The target, a dihydroneopterin aldolase/epimerase domain-containing protein from Faecalibaculum: MFTYLDFKLEKLEYELSEVHPYEEIVIGVTGYDYRRKNRLLSVGIQILLCGKHDKEVPMEFTSIFSLQDEGLIRDFEEDDIDAINSHIKRFMAVAFPYVREAVQTITSYTISEVKLPIIDCSRLDLDHDIVLERKSDS

The starting design, a minibinder of 68 residues: MKRSFIYRVILPDSSWLFIINASSEEEAFEKLLRLAKERGITEEEVRENGRLVMSNIIGMIVLYDGLN

Co-folded model of the target and the binder:
């Protein structure tokens, strides 16, 4: 068991443009920081909205959790990397509605509001490289 | 431990997103050069037009098509 304590915007670099049909959105977990003293876990989340050409909007967030389950605490205190990686998917699933609302709120001040879909956060682990091309006149 | 490194390569007629799983930034860049060469993008083009936009990602999802 854990409690979701806080959600913070850490960084936003936004530039108003005429049109914002984003072609890709990259959502990544940048890492975590576990504080043994108070059993607090911070999870870093980065969003990149990729538009046409070189237009992009990077956003950075932190989600903060209080760990209460003794098995969960033991996994972090013993630095059990495989267990921790599995737990991060659950933490991200809890945090994602807040990320979605933040992205929607931030982009709602532009002419191109972005609503992120429901995401299966079990897919956070990638096993292979991905290459995406977008042609200028497409 | 593998991490994700995301590069954008912006060319006059195209833009590219490379998502590369590697153990280090050095390994990621070598894979970038190889994957780019397979698509007809020269090392010079990668070095001049490429940017590392996200690094050391431990879990990632890419959404495309239909997000507008």
């Amino acid at each position: 068991m854990f409690t979701y304590l806080d959600f913070k915007l850490e960084k936003l670099e936004y530039e108003l443009s005429e049109v914002h049909p984003y072609e890709e959105i990259v959502i990544g977990v940048t890492g975590y920081d576990y504080r043994r003293k108070n059993r607090l876990l911070s999870v870093g989340i980065q969003i990149l909205l990729c538009g046409k050409h070189d237009k992009e909007v990077p956003m950075e967030f932190t989600s903060i959790f209080s760990l209460q389950d003794e098995g969960l605490i033991r996994d972090f205190e013993e630095d059990d990397i495989d267990a921790i990686n599995s737990h991060i998917k659950r933490f991200m699933a809890v945090a994602f509605p807040y990320v979605r609302e933040a992205v929607q709120t931030i982009t709602s001040y532009t002419i191109s509001e972005v609503k992120l879909p429901i995401i299966d956060c079990s897919r956070l682990d990638l096993d292979h490289d991905i290459v995406l091309e977008r042609k200028s006149d497409s | 431990m593998k991490r994700s490194f995301i590069y954008r390569v912006i060319l006059p007629d195209s833009s590219w997103l490379f998502i590369i799983n590697a153990s280090s930034e050095e390994e990621a860049f070598e894979k970038l050069l190889r994957l780019a060469k397979e698509r007809g993008i020269t090392e010079e083009e990668v070095r001049e037009n490429g940017r590392l936009v996200m690094s050391n990602i431990i879990g990632m999802i890419v959404l495309y098509d239909g997000l507008n």

The site lay mainly along the target's strands. The binder's second strand paired with target residues I130 to R134, while its third ran along target I25 to V29. Its first helix rested against target D129 and V131. All structures and outcomes described here were computed, and none was verified by experiment. Each design was compared with the reference, the best design up to that point, which was initially the starting sequence.

## Design 1: I10V

I10V, in the binder's first strand, left predicted binding unchanged. Isoleucine had touched target H53, and the shorter valine touched neighboring D54 instead, apparently an even exchange. The mutation was not kept.

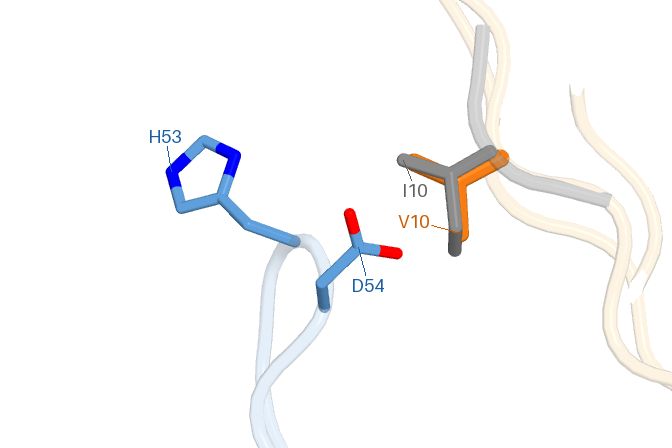
I10V near target H53 and D54, with the old side chain in gray, the new one in orange and target residues in blue. Here and below, any dashes link polar atoms that lie close in one sampled model; the text follows the consensus of the predictions, so the two can differ.

## Design 2: W16M

W16M, in the second strand, was computed to be neutral and was not adopted. Tryptophan had spanned target V131 and E133, whereas methionine reached only E133. Binder S14 gained contact with target K135, which may have offset losses here and elsewhere.

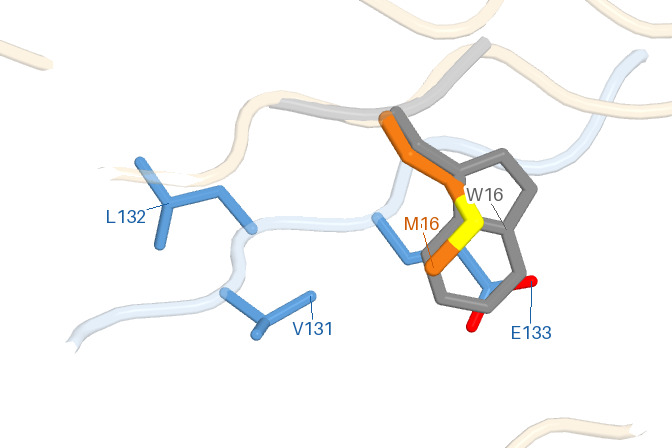
W16M beside target V131, L132 and E133.

## Design 3: R8Y

R8Y, in the first strand, gave a poorer predicted binder. Arginine had formed a salt bridge with target E56 and hydrogen bonds to the backbone of target G51, H53 and K55. Tyrosine kept the G51 bond and reached target D54 and R134, but a neutral ring probably could not replace the charged network.

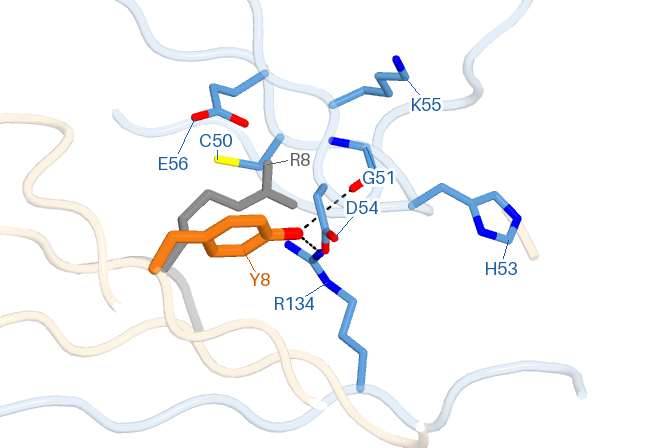
R8Y with target G51, H53, D54, K55, E56 and R134.

## Design 4: F18Q

F18Q, in the second strand, was strongly disfavored by the calculation. Phenylalanine had rested on target V131, and with glutamine the binder could not be placed reliably. A polar amide was likely a poor substitute at this hydrophobic contact.

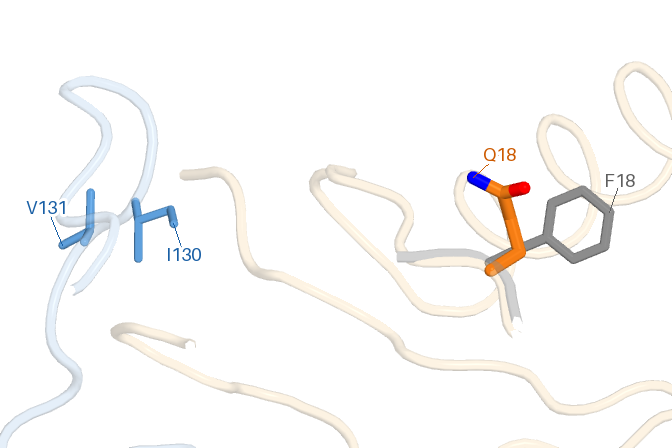
F18Q near target I130 and V131.

## Design 5: N56Y

With N56Y, in the third strand, predicted binding was improved. Asparagine had only grazed target T30, but tyrosine lay against target V26 and G28. Glycine has no side chain, so G28 plausibly left room for a flat ring. The binder also shifted, bringing its I6 onto target V26 and costing its R8 some hydrogen bonds. This design became the reference.

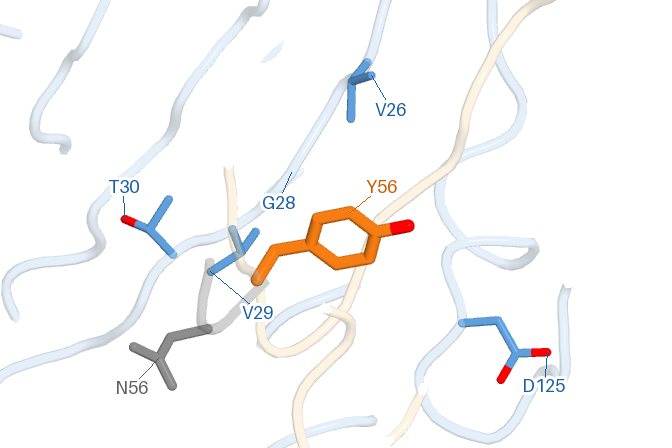
N56Y near target V26, G28 and T30, with the old binder laid onto the new pose.

## Design 6: I61M

The predicted effect of I61M, in the third strand, was negative. In the shifted pose, isoleucine had contacted target E24 and V26, while methionine merely brushed target I25 to I27 and L124. The more flexible side chain seemed to find no snug place in this background, and the reference stood.

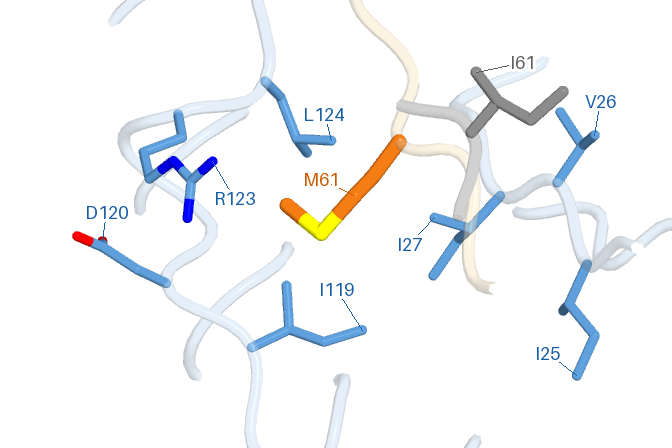
I61M among target I25, V26, I27 and L124.

## Design 7: G59L and Y64Q

Together, the third-strand mutations G59L and Y64Q made a better predicted binder, and both were carried forward. Glycine had offered a backbone hydrogen bond to target D125. Leucine bonded to the backbone of target L124 instead and added hydrophobic contact with target V26 and L126. Glutamine kept the tyrosine's backbone bond to target E23, but leaned on that residue in place of target P117. This comparison could not divide the credit between the mutations.

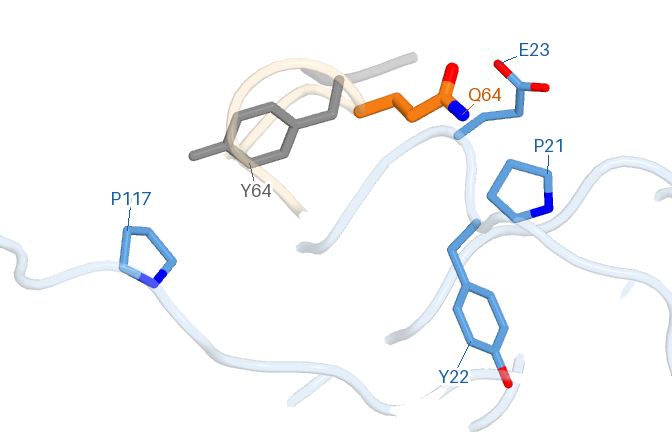
Y64Q near target P21, Y22, E23 and P117.

## Design 8: I19V

I19V, in the second strand, reduced predicted binding. Valine preserved the backbone pairing and side-chain contact with target I130, but no longer reached target L126. The extra carbon of isoleucine apparently helped fill the space between those nonpolar residues.

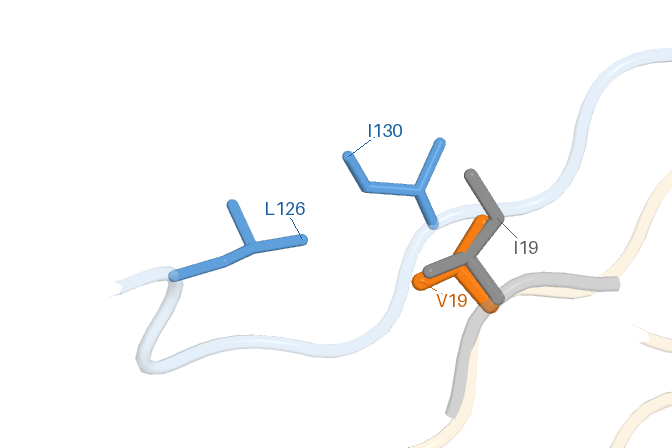
I19V with target L126 and I130.

## Design 9: F18I

F18I was computed to be highly unfavorable. The reference had a ring against target V131, whereas the variant had no dependable binding pose. Since isoleucine is also nonpolar, hydrophobicity alone seemed insufficient, and the ring's size or shape probably mattered.

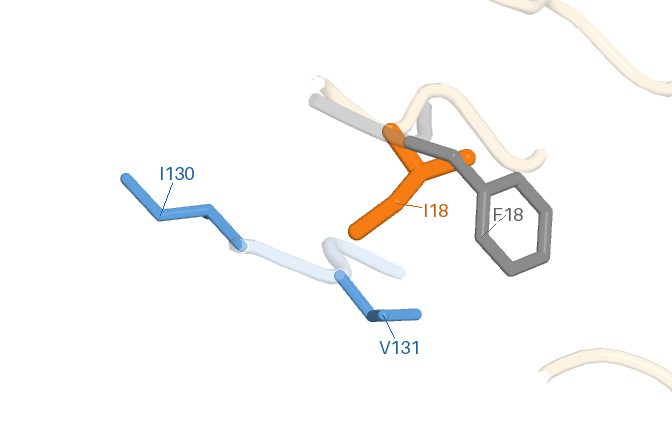
F18I near target I130 and V131, with the variant laid onto the earlier design's pose.

## Design 10: L59Y

L59Y produced a much poorer predicted binder. Tyrosine touched target L124 but lost leucine's backbone bond to it, along with the contacts to target V26 and L126. Binder I19 also parted from target L126, suggesting that the bulky ring disturbed the surrounding packing.

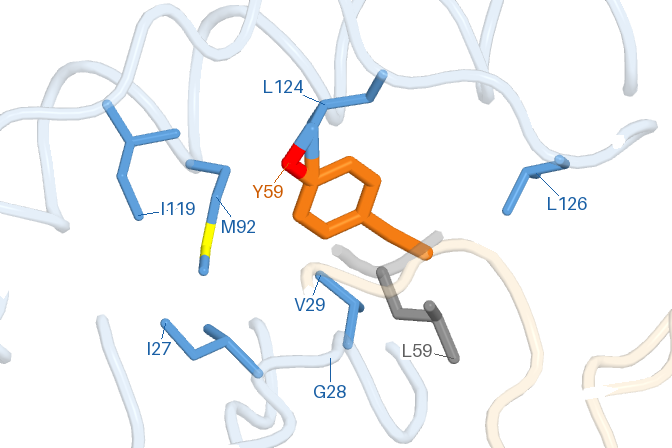
L59Y among target I27, M92, L124 and L126.

## Design 11: G66I

Predicted binding was essentially unchanged by G66I, in the binder's terminal loop. Glycine had made no consistent contact, and isoleucine reached target I25. Elsewhere, binder N21 gained contact with target D127, while binder I6 and I19 lost target V26 and L126, respectively. Gains and losses may have balanced, and glycine was retained.

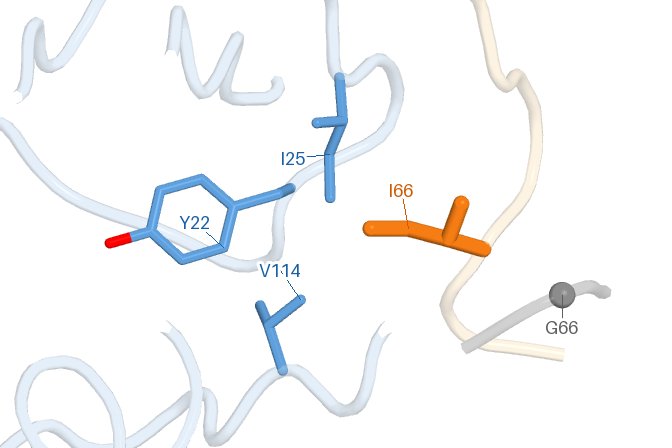
G66I near target Y22, I25 and V114, with the old binder laid onto the new pose.

## Design 12: R39I

R39I, in the first helix, had a large negative predicted effect. Arginine had lain against target V131, which isoleucine hardly reached. The long aliphatic stem of arginine can serve as a packing surface, so length may have mattered, although the contacts did not explain the size of the drop.

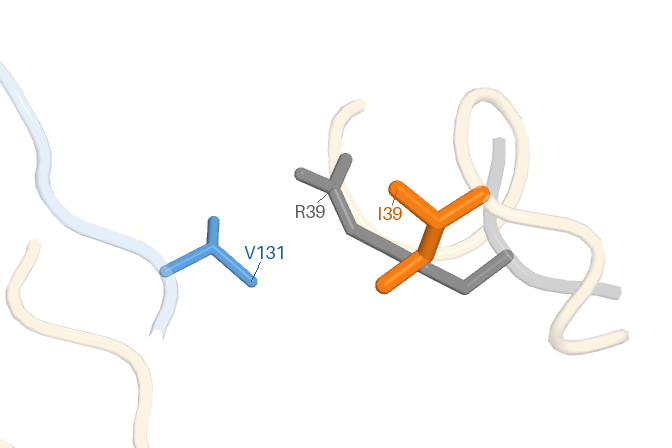
R39I beside target V131.

## Design 13: F18Y

The calculation disfavored F18Y. Tyrosine still touched target V131, but contacts elsewhere rearranged, and binder I6 and I19 lost hydrophobic partners. The penalty was milder than with glutamine or isoleucine, consistent with a position that needed an aromatic ring yet accommodated a hydroxyl poorly.

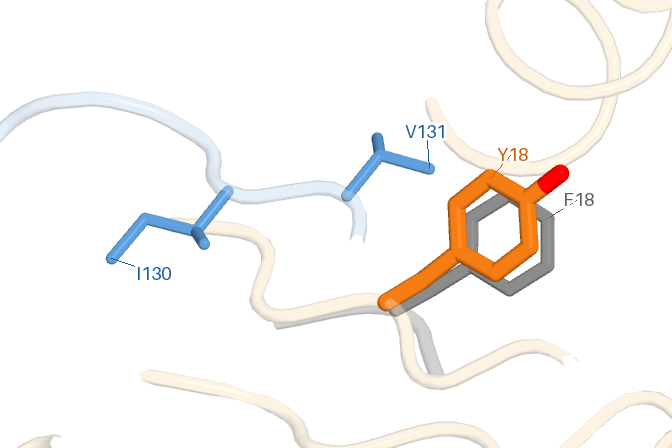
F18Y beside target I130 and V131.

## Design 14: Y56A

Y56A reduced predicted binding. Tyrosine had covered target V26 and G28 to T30 and hydrogen-bonded to target Q46, while alanine touched only G28. Together with the earlier asparagine, this suggested that small side chains left useful surface uncovered. Tyrosine stayed.

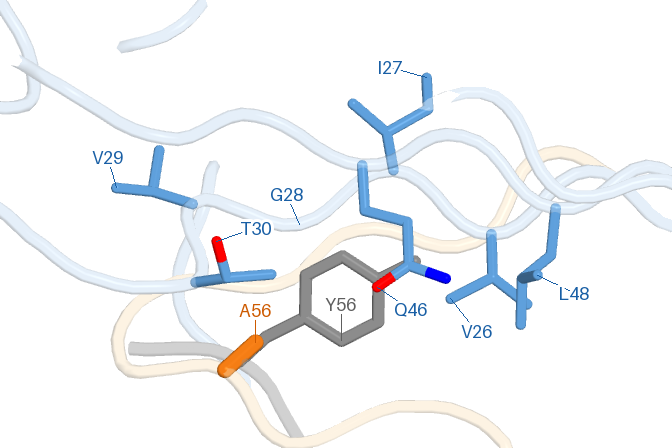
Y56A with target V26 to T30, Q46 and L48.

## Design 15: L59F

With L59F, predicted binding was sharply reduced. Phenylalanine met target I130, giving up leucine's contacts with target V26 and L126 and its backbone bond to target L124. Because tyrosine had fared similarly, the likely problem was the rigid ring they share.

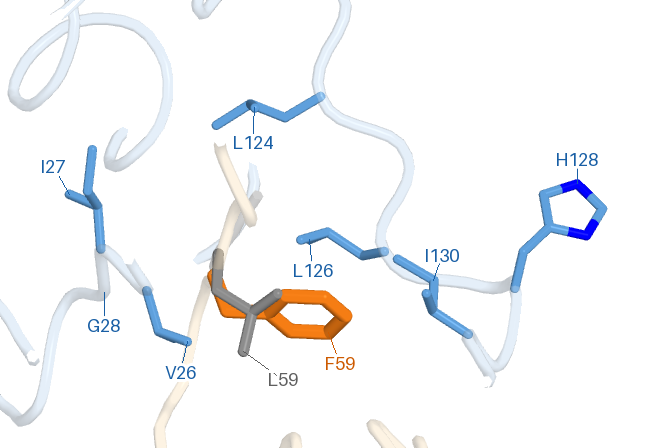
L59F among target V26, L124, L126 and I130.

## Design 16: I61M

I61M, now made alongside binder L59 and Q64, was computed to be favorable and entered the reference. Isoleucine had contacted target E24 and V26. Methionine settled into a hydrophobic cluster of target I27, F96, P117 and I119, and its backbone paired with I27.

The same mutation had been disfavored in design 6, before G59L and Y64Q. One or both of those changes presumably positioned the strand so that the long, unbranched side chain could reach the cluster.

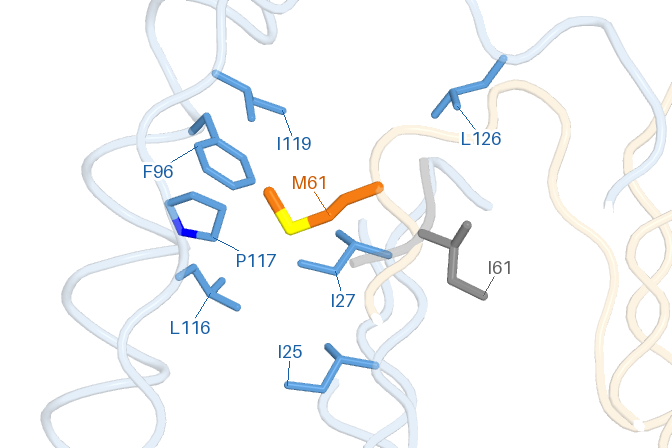
I61M among target I27, F96, P117 and I119.

## Design 17: L59G

L59G, a return to the starting residue, gave a poorer predicted binder. Glycine recovered its backbone bond to target D125 but lost leucine's contact with target L126. Because binder Q64 stayed in place, this isolated a contribution from leucine in this background, probably through hydrophobic packing or a less flexible strand.

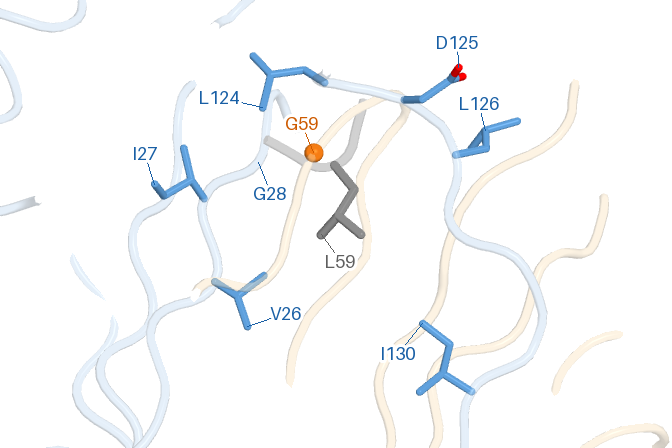
L59G near target L124, D125 and L126.

## Design 18: K31E

The predicted effect of K31E, in the first helix, was strongly negative. Lysine had formed a salt bridge with target D129, and with glutamate no reliable placement of the binder emerged. Reversing the charge likely turned an attraction into a repulsion, and the mutation was not kept.

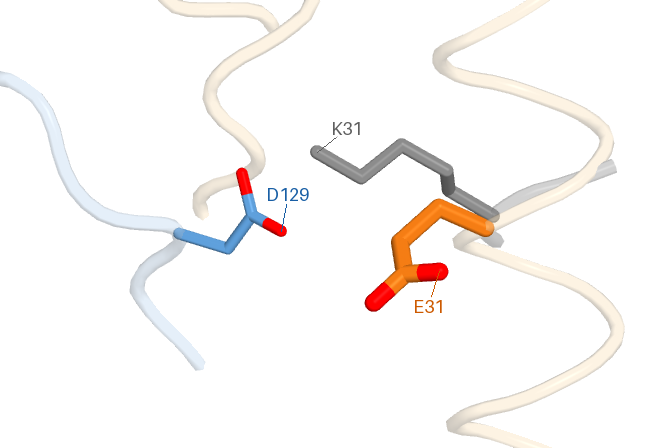
K31E near target D129, with the variant laid onto the earlier design's pose.

## What the predictions favored

The best overall was design 16, which carried N56Y, G59L, I61M and Y64Q and was a far better predicted binder than the start.

Its sequence: MKRSFIYRVILPDSSWLFIINASSEEEAFEKLLRLAKERGITEEEVRENGRLVMSYIILMMVLQDGLN

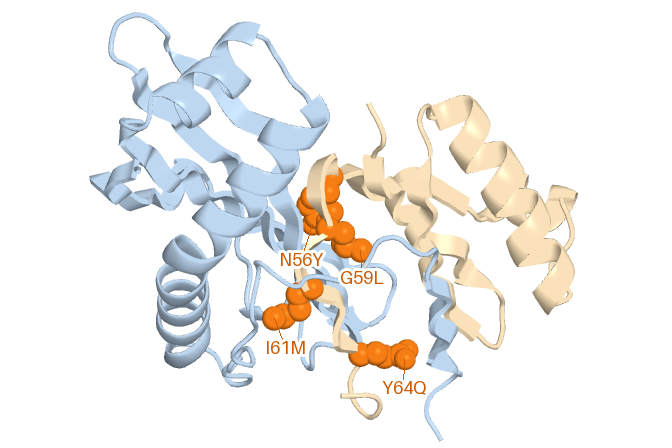
The final complex, with the target in pale blue, the binder in pale orange and side chains that differ from the start as orange spheres.

The predictions favored a binder that paired its backbone with the target strands around I27 and L132 and covered the nonpolar surface beside them. On the binder's third strand, that meant tyrosine at 56 across target V26 to T30 and leucine at 59 against target L126. Methionine at 61, reaching toward target F96, was favored only once binder L59 and Q64 were present. The separate value of Q64 was never tested.

Elsewhere on the binder, the calculation preferred phenylalanine at 18 and the long arginine at 39 against target V131, and isoleucine at 19 against target I130. It also favored positive charges at binder positions 8 and 31, facing target E56 and D129. Binder positions 10, 16 and 66 tolerated the mutations tried, without gain.

The binder changes to avoid, according to these predictions, were smaller side chains at 19 or 56, glycine at 59 and tyrosine at 8 or 18. The largest computed penalties came from removing the ring at 18, adding one at 59, placing isoleucine at 39 or reversing the charge at 31.